Side-chain chemistry at the interface between a minibinder and a Cytophagales cupin

The site on this cupin from Cytophagales poses a mixed chemical problem: tyrosine and leucine side chains lie among numerous carboxylates, so a binder must cover nonpolar surface without leaving polar groups stripped of water and unpaired.

Target sequence: MSLTETYQYNGQGYYPFLIREGWQVAQLNYVEDRRPENIKSLEVHHLTDKAFMLIHGSALLVSAEINAENITYSMIHMNSGILYNIPKKVWHTVALKEETKVLIIEKDKTHLEDSELYDLNDKQYKQFLQEIHKIW

Starting minibinder, 67 residues: QPSARNEDEILEATREQLIERAEEILEGDEEAQEEFKEAFREAPTFVDLERVARAFLRFKQRKREEQ

This is the structural model for those sequences.
């Protein structure tokens, strides 16, 4: 009946508020999988960008360049009110602290396609944690 | 078109989309299709759906590398 639809999510993990033709708006809430020590992979979207905005809490947006065995990490401690865009073909992940909520804007239908995962080896993972601990 | 206004409705809509997409993507591999469709059906939360989706992506990557 309302001309304005409202959405709220207080559970864990990824929750898609709106899925429309060509775009999707979701919220990523804290879940244990998003603790740094539990992040064992990076992800990439080959065809589409993904935008992030901090709603509440503390989040680290990690981008990466992978050259053979070597990874160069770029880590951003997110501030609320700033839109962060990850361009297509950029490896990335997001680490979250408890009670954190991040808005995600992306293309629809990317969950099982347009996506690839890169599993970190032991050296890459240890470097990932070392760099996170320097600034978070 | 039904409005997905609560968590249960959105969860079921999301599950149905993932099952349909998985079936389309895995055309020609009936065993993998049924395994992932059942995994999506059994996932009780969005967190579990995401975990199955990540497993799906890893499965596709392994099959590509075997080629």
């Amino acid at each position: 009946m309302s001309l304005t639809e409202t959405y709220q999510y207080n559970g864990q993990g990824y929750y898609p508020f709106l899925i429309r033709e060509g775009w999707q708006v979701a919220q990523l809430n804290y879940v244990e999988d998003r603790r740094p020590e539990n992040i064992k992979s990076l992800e990439v979207h080959h065809l589409t960008d993904k935008a992030f905005m901090l709603i509440h809490g503390s989040a680290l947006l990690v981008s990466a360049e992978i050259n053979a065995e070597n990874i160069t990490y770029s880590m951003i401690h997110m501030n609320s009110g700033i839109l962060y865009n990850i361009p297509k073909k950029v490896w990335h992940t997001v680490a979250l602290k408890e009670e954190t909520k991040v808005l995600i804007i992306e293309k629809d239908k990317t969950h099982l396609e347009d996506s690839e995962l890169y599993d970190l080896n032991d050296k890459q993972y240890k470097q990932f944690l070392q760099e996170i601990h320097k600034i978070w | 078109q039904p409005s997905a206004r609560n968590e249960d409705e959105i969860l079921e809509a999301t599950r149905e989309q993932l099952i349909e997409r998985a079936e389309e993507i895995l055309e020609g591999d009936e065993e993998a299709q049924e395994e992932f469709k059942e995994a999506f059906r059994e996932a009780p939360t969005f967190v579990d759906l995401e975990r199955v989706a990540r497993a799906f992506l890893r499965f596709k990557q392994r099959k590509r590398e075997e080629q």

Initially, binder helix 1 meets target Tyr9, Tyr15, Pro16, Leu112 and Glu113, while helix 3 reaches from target Tyr15 to the strand bearing Leu117 and Asp119. All structures, and all judgments of whether a mutation strengthens, weakens or maintains binding, are computed rather than measured. Each candidate is made from, and compared with, the baseline, the best design so far. Mutations always refer to the binder.

1. Arg21Gln replaces a helix 1 arginine that lies against target Glu113 and forms a salt bridge with it. The modelled interaction is essentially unchanged, and the baseline stays. The glutamine rests on target Lys109 instead, suggesting that the bridge is dispensable or readily compensated.

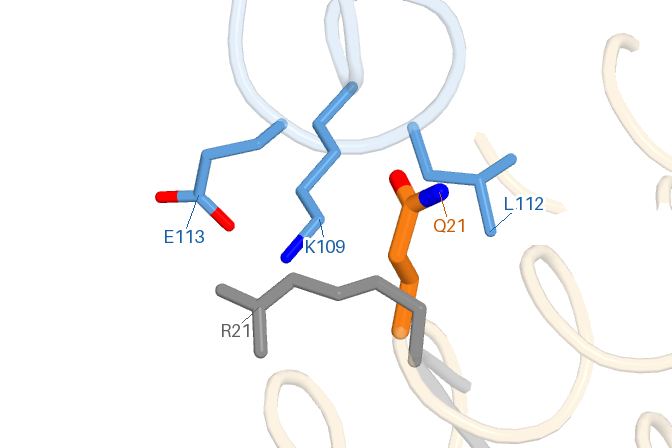
Arg21Gln near target Lys109, Leu112 and Glu113, with the old side chain gray, the new one orange and target residues blue. The close-ups each come from a single predicted structure, whose polar contacts are dashed; the text counts only contacts that most of the models share.

2. Leu57Ala and Lys60Gln alter helix 3, where the leucine contacts target Leu112, Ser115 and Leu117 and the lysine hydrogen-bonds to the backbone of target Leu112. The modelled interaction gets much weaker. Alanine only grazes the surface, and glutamine finds no lasting partner. Lost packing and the lost hydrogen bond may both contribute.

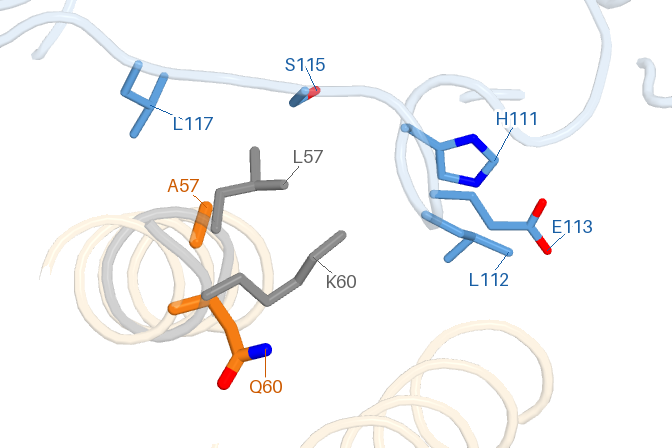
Leu57Ala and Lys60Gln beside target Leu112, Ser115 and Leu117.

3. Arg58Asp reverses the charge of a helix 3 residue that lies on target Leu117 and pairs with target Asp119. The change is computed to be unfavorable. The new carboxylate sits near that same aspartate, so repulsion probably replaces attraction.

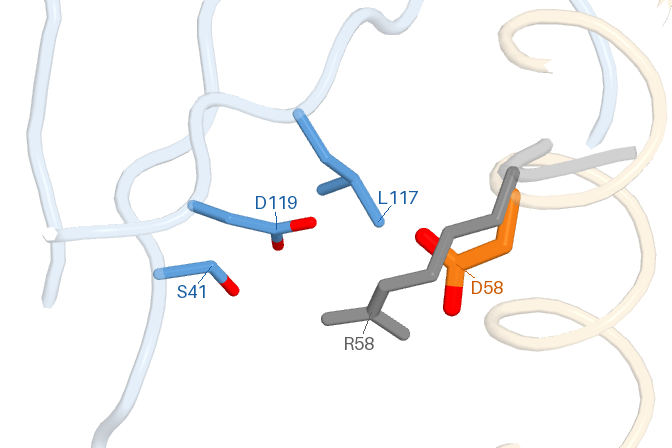
Arg58Asp with target Ser41, Leu117 and Asp119.

4. Arg5Val changes a helix 1 residue that brushes target Glu5, while Gln61Leu removes a helix 3 amide that contacts target Glu116 and Leu117, hydrogen-bonding to the latter's backbone. The pair is computed to be strongly unfavorable. No reliable bound arrangement emerges, so contacts cannot explain the result, although a leucine side chain cannot make that bond.

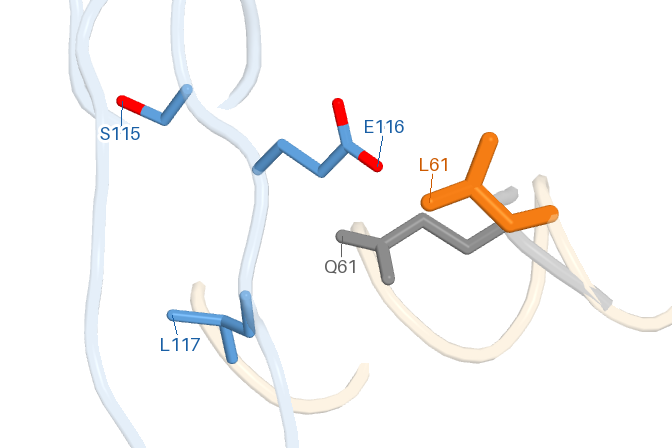
Gln61Leu, laid onto the baseline pose, near target Ser115, Glu116 and Leu117.

5. Ala53Lys lengthens a helix 3 residue that scarcely reaches target His111 and Leu112. The modelled interaction gets stronger, and this candidate becomes the baseline. Lysine hydrogen-bonds to the backbone of target His111 and the pose shifts: binder Glu7 gains a backbone hydrogen bond to target Tyr15, and binder Ile10 and Gln17 reach target Phe17 and Leu112, respectively. These gains apparently outweigh losing the salt bridge of binder Arg21 and the packing of binder Ile25.

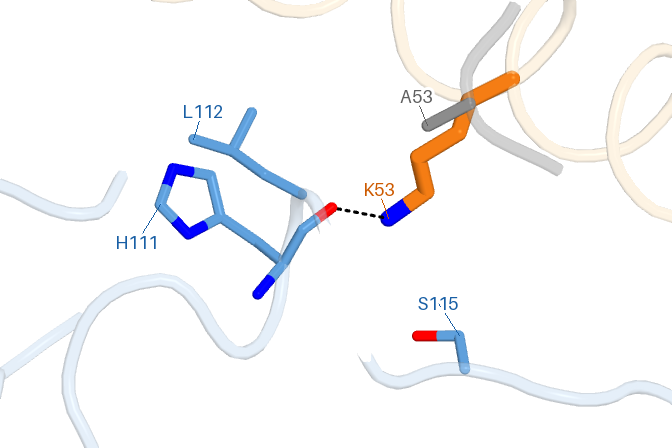
Ala53Lys beside target His111, Leu112 and Ser115.

6. Arg54Asn shortens a helix 3 arginine that, although near target Arg34, bridges to target Glu43, hydrogen-bonds to target Ser41 and covers target Leu117. A weaker modelled interaction results. Asparagine keeps only the leucine contact, presumably being too short for the polar partners, and the pose shifts away from the recently gained helix 1 contacts.

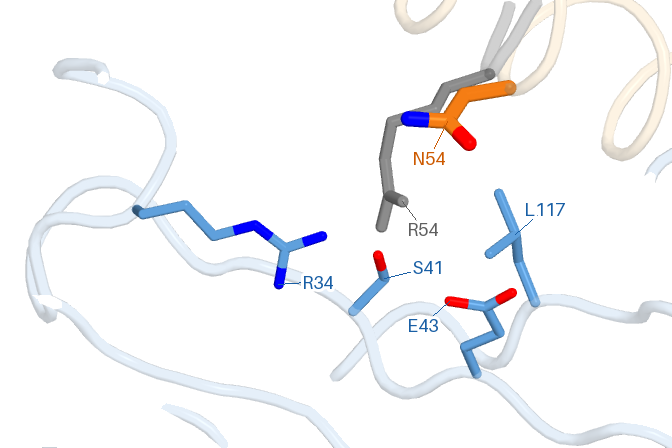
Arg54Asn among target Arg34, Ser41, Glu43 and Leu117.

7. Arg21Asn replaces an arginine that now only skims target Leu112 and Glu113. The mutation is computed to be unfavorable. Asparagine settles against target Leu112, but binder Glu7 and Lys53 lose their hydrogen bonds to the target, so the cost may be indirect.

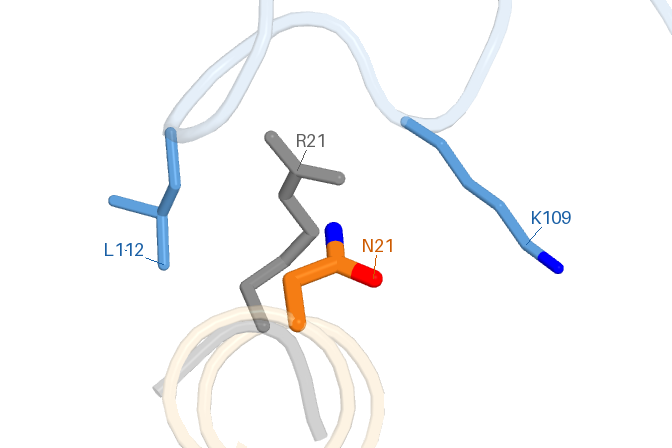
Arg21Asn near target Lys109 and Leu112, with the old binder laid onto the new pose.

8. Ser3Pro alters a loop residue marginally touching target Gln8 and Tyr15; Glu7Arg reverses a helix 1 charge lying against target Tyr9 and Tyr15. The computed effect is neutral, and neither is retained. Proline meets target Arg20, while the new arginine preserves both tyrosine contacts and the backbone hydrogen bond, suggesting that charge matters little at binder position 7.

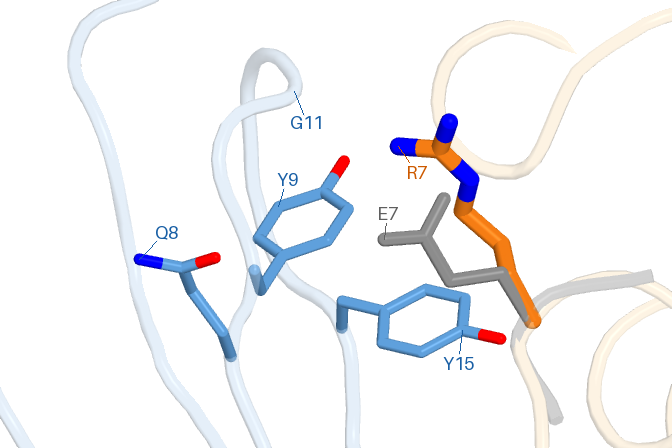
Glu7Arg beside target Gln8, Tyr9 and Tyr15.

9. Arg21Phe places a ring at the fringe of target Leu112 and Glu113, and Phe46Gly removes a helix 3 ring from target Tyr15. The modelled interaction becomes far weaker, with no dependable placement of the binder. Glycine could sacrifice both packing and helix stability, but the two mutations cannot be separated here.

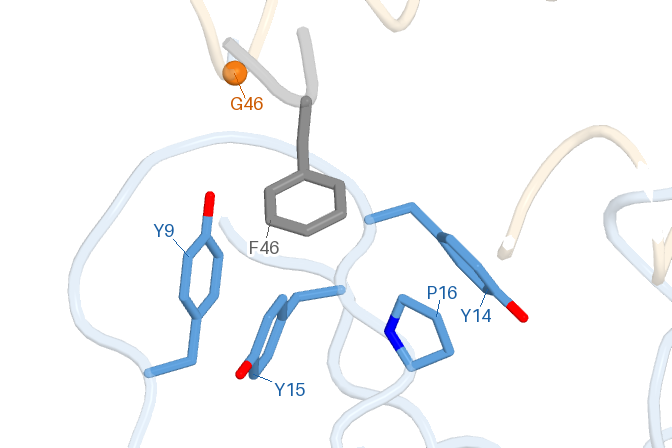
Phe46Gly, laid onto the baseline pose, near target Tyr9, Tyr14, Tyr15 and Pro16.

10. Asn6Tyr enlarges a helix 1 residue in faint contact with target Tyr7, Tyr15 and Phe17. The substitution is computed to be unfavorable. The new ring lies on target Tyr7 and hydrogen-bonds to the backbone of target Phe17, yet binder Glu7, Ile10 and Gln17 each lose a contact. Accommodating the bulk seems to cost more than it returns.

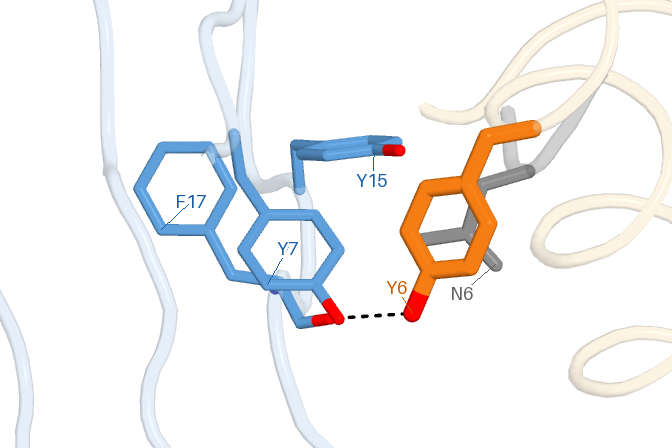
Asn6Tyr with target Tyr7, Tyr15 and Phe17.

11. Glu7Ala trims the side chain against target Tyr9 and Tyr15, and Arg54Met removes the charged group engaging target Ser41 and Glu43. Together they weaken the modelled interaction. Alanine keeps its packing and backbone bond with target Tyr15, whereas methionine retains only target Leu117. As with Arg54Asn, the missing polar contacts are a plausible cause.

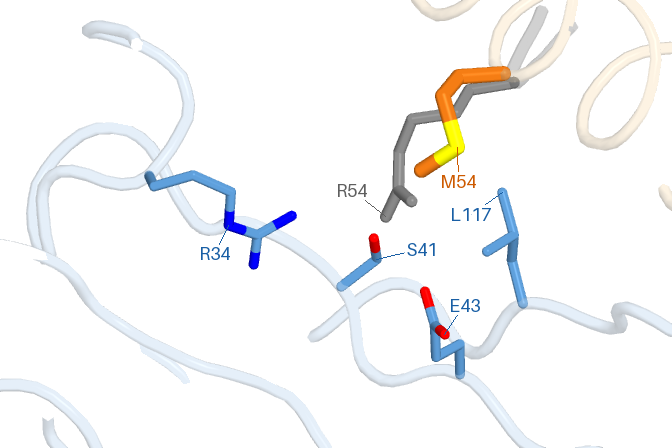
Arg54Met among target Arg34, Ser41, Glu43 and Leu117.

12. Arg58Gly deletes a side chain engaging target Ser41, Leu117 and Asp119, while Gln61Met replaces the amide contacting target Glu116 and the Leu117 backbone. The combination is computed to be unfavorable. Both replacements make only glancing contact, which probably loosens helix 3 from the target strand.

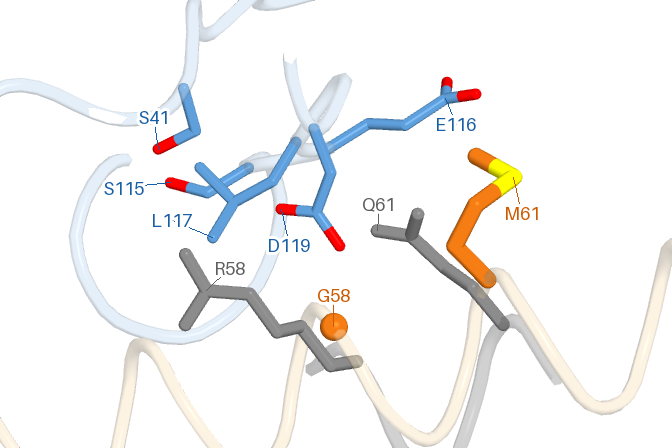
Arg58Gly and Gln61Met near target Ser41, Glu116, Leu117 and Asp119.

13. Ser3Ala changes the loop residue skimming target Gln8 and Tyr15, and Gln61Leu again replaces the amide bonded to target Leu117. The modelled interaction gets weaker. Alanine has no persistent contact and leucine hardly reaches the strand. Since the serine touched so little, the lost amide is the likelier explanation.

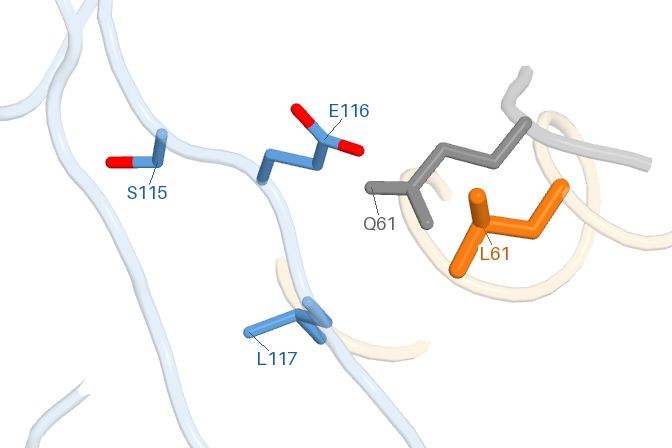
Gln61Leu beside target Ser115, Glu116 and Leu117.

14. Phe46Ala, made alone, removes the ring resting on target Tyr15. This is computed to be unfavorable. Alanine merely brushes target Tyr9, Gln12, Tyr14 and Tyr15, implying that a methyl group cannot cover this aromatic patch.

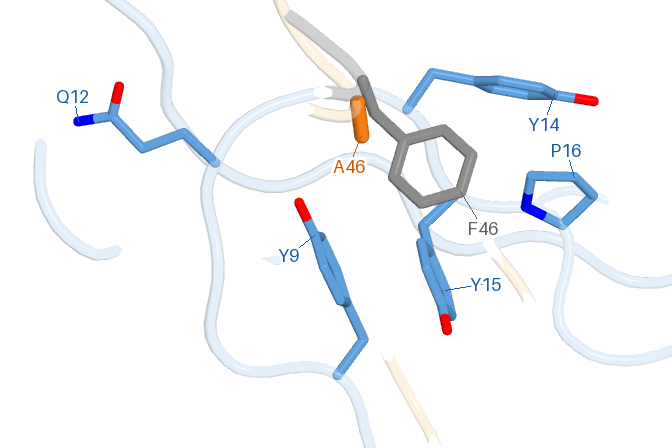
Phe46Ala with target Tyr9, Gln12, Tyr14 and Tyr15.

15. Ile10Phe enlarges a helix 1 residue on target Tyr15, Pro16 and Phe17; Arg58Ala truncates the partner of target Ser41, Leu117 and Asp119. The modelled interaction weakens greatly. Phenylalanine exchanges target Phe17 for Ile19, alanine makes little contact, and binder Glu7 and Gln61 lose their hydrogen bonds to the target. Disruption at both ends of the interface may explain the size of the loss.

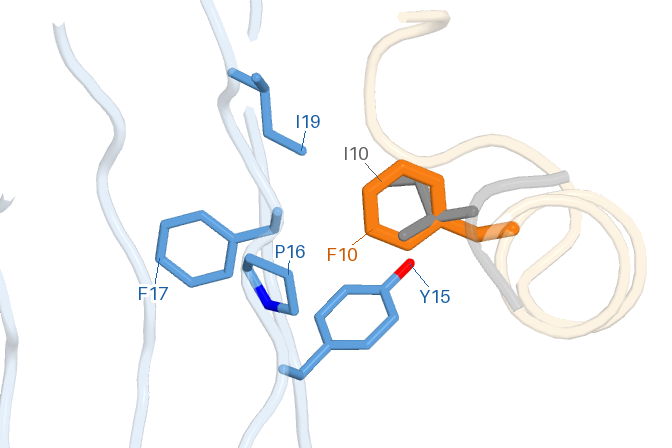
Ile10Phe near target Tyr15, Pro16, Phe17 and Ile19.

16. Phe46Tyr adds a hydroxyl to the ring on target Tyr15, and Arg54Tyr replaces the partner of target Ser41 and Glu43. The computed outcome is unfavorable. In a shifted pose, binder Tyr46 also covers target Tyr9 and Pro16, but binder Tyr54 keeps only target Leu117. The broader packing apparently fails to offset the lost polar bonds.

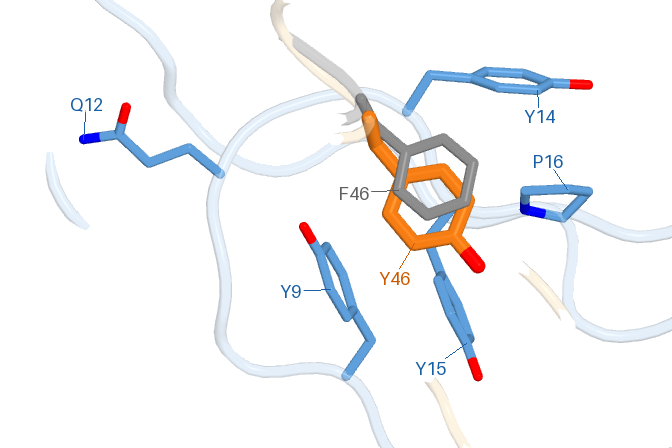
Phe46Tyr beside target Tyr9, Tyr15 and Pro16.

17. Glu7Asp shortens the acid on target Tyr9 and Tyr15, while Arg21Lys exchanges the base at the edge of target Leu112 and Glu113. The modelled interaction holds about level, leaving the baseline in place. Aspartate keeps the backbone bond but loses the tyrosine packing; lysine contacts target Leu112 and bridges to target Glu113. Gains and losses may cancel.

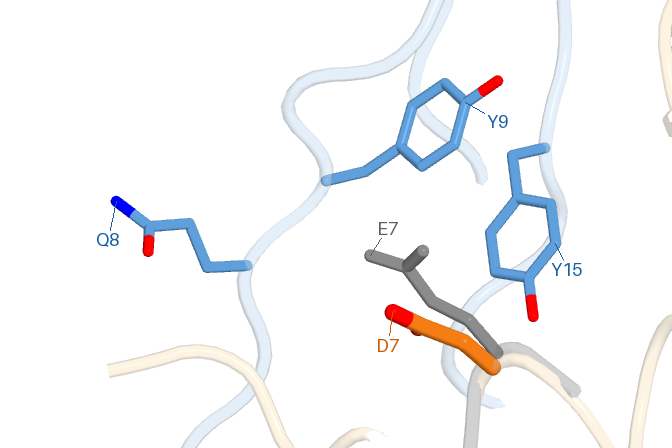
Glu7Asp with target Gln8, Tyr9 and Tyr15.

18. Leu18Ile moves the branch point of a helix 1 residue on target Leu112, and Gln61Met replaces the amide at target Glu116 and Leu117. A much weaker modelled interaction follows. Both new side chains fall short of firm contact, so lost nonpolar packing probably compounds the missing hydrogen bond.

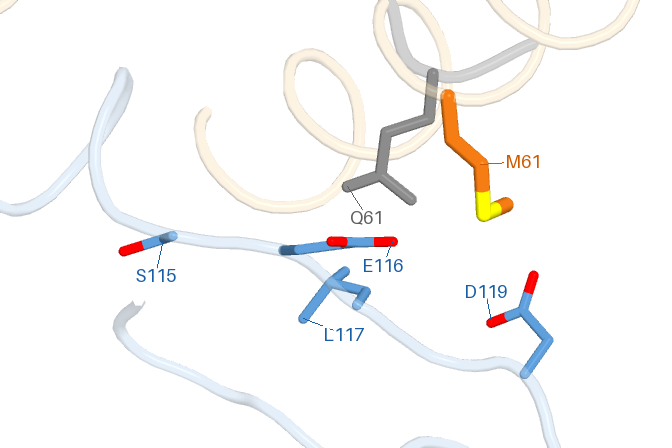
Gln61Met near target Glu116, Leu117 and Asp119.

19. Ile10Met changes the residue on target Tyr15, Pro16 and Phe17, and Leu57Ile the one on target Ser115 and Leu117. The pair is computed to be favorable and is carried forward. Methionine contacts target Tyr15 and Ile19, isoleucine keeps the leucine's partners, and binder Arg21 regains its bridge to target Glu113. A flexible chain may fit the patch better, but neither mutation can be credited alone.

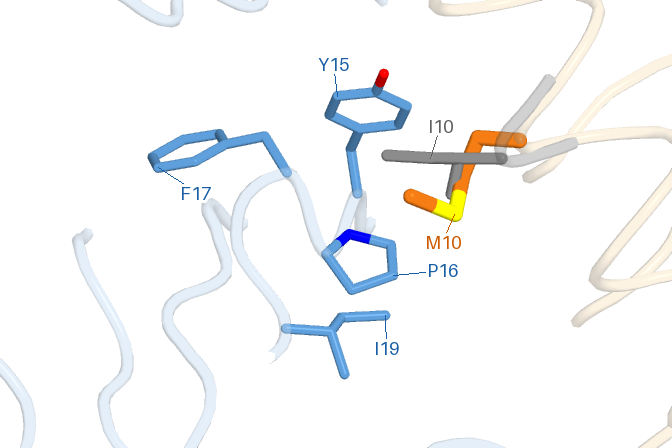
Ile10Met beside target Tyr15, Pro16, Phe17 and Ile19.

The best design overall is candidate 19, which carries Ile10Met, Ala53Lys and Leu57Ile. Its modelled interaction is stronger than that of the starting design, and its interface is predicted with confidence.

Final sequence: QPSARNEDEMLEATREQLIERAEEILEGDEEAQEEFKEAFREAPTFVDLERVKRAFIRFKQRKREEQ

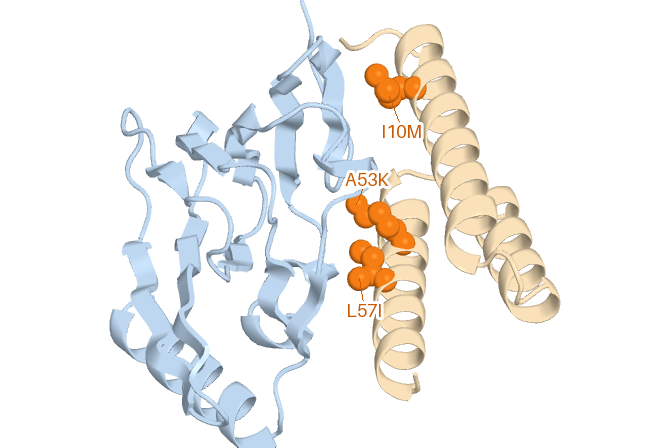
The final complex, with the target pale blue, the binder pale orange and the side chains of Ile10Met, Ala53Lys and Leu57Ile as orange spheres.

The predictions favor a binder whose helix 3 presents long hydrogen-bond donors: Lys53 to the backbone of target His111, Arg54 to target Ser41 and Glu43, Arg58 to target Ser41 and Asp119, and Gln61 to the backbone of target Leu117. They also favor well-fitted nonpolar groups, with binder Phe46 on target Tyr15, binder Leu18 on target Leu112, and the binder pair Met10 and Ile57 reaching target Ile19 and Leu117, respectively. Single mutations support the choices at binder positions 46, 53, 54 and 58, whereas the others rest on paired changes.

Binder positions 3, 7 and 21 appear more tolerant, though not of every replacement tried. The predictions disfavor an acid facing target Asp119, uncharged substitutes for binder Arg54 or Arg58, nonpolar substitutes for binder Gln61, and small residues at binder positions 46 and 57. Added aromatic bulk on helix 1 brings no computed benefit in these candidates, which suggests that a new contact must be weighed against those it displaces.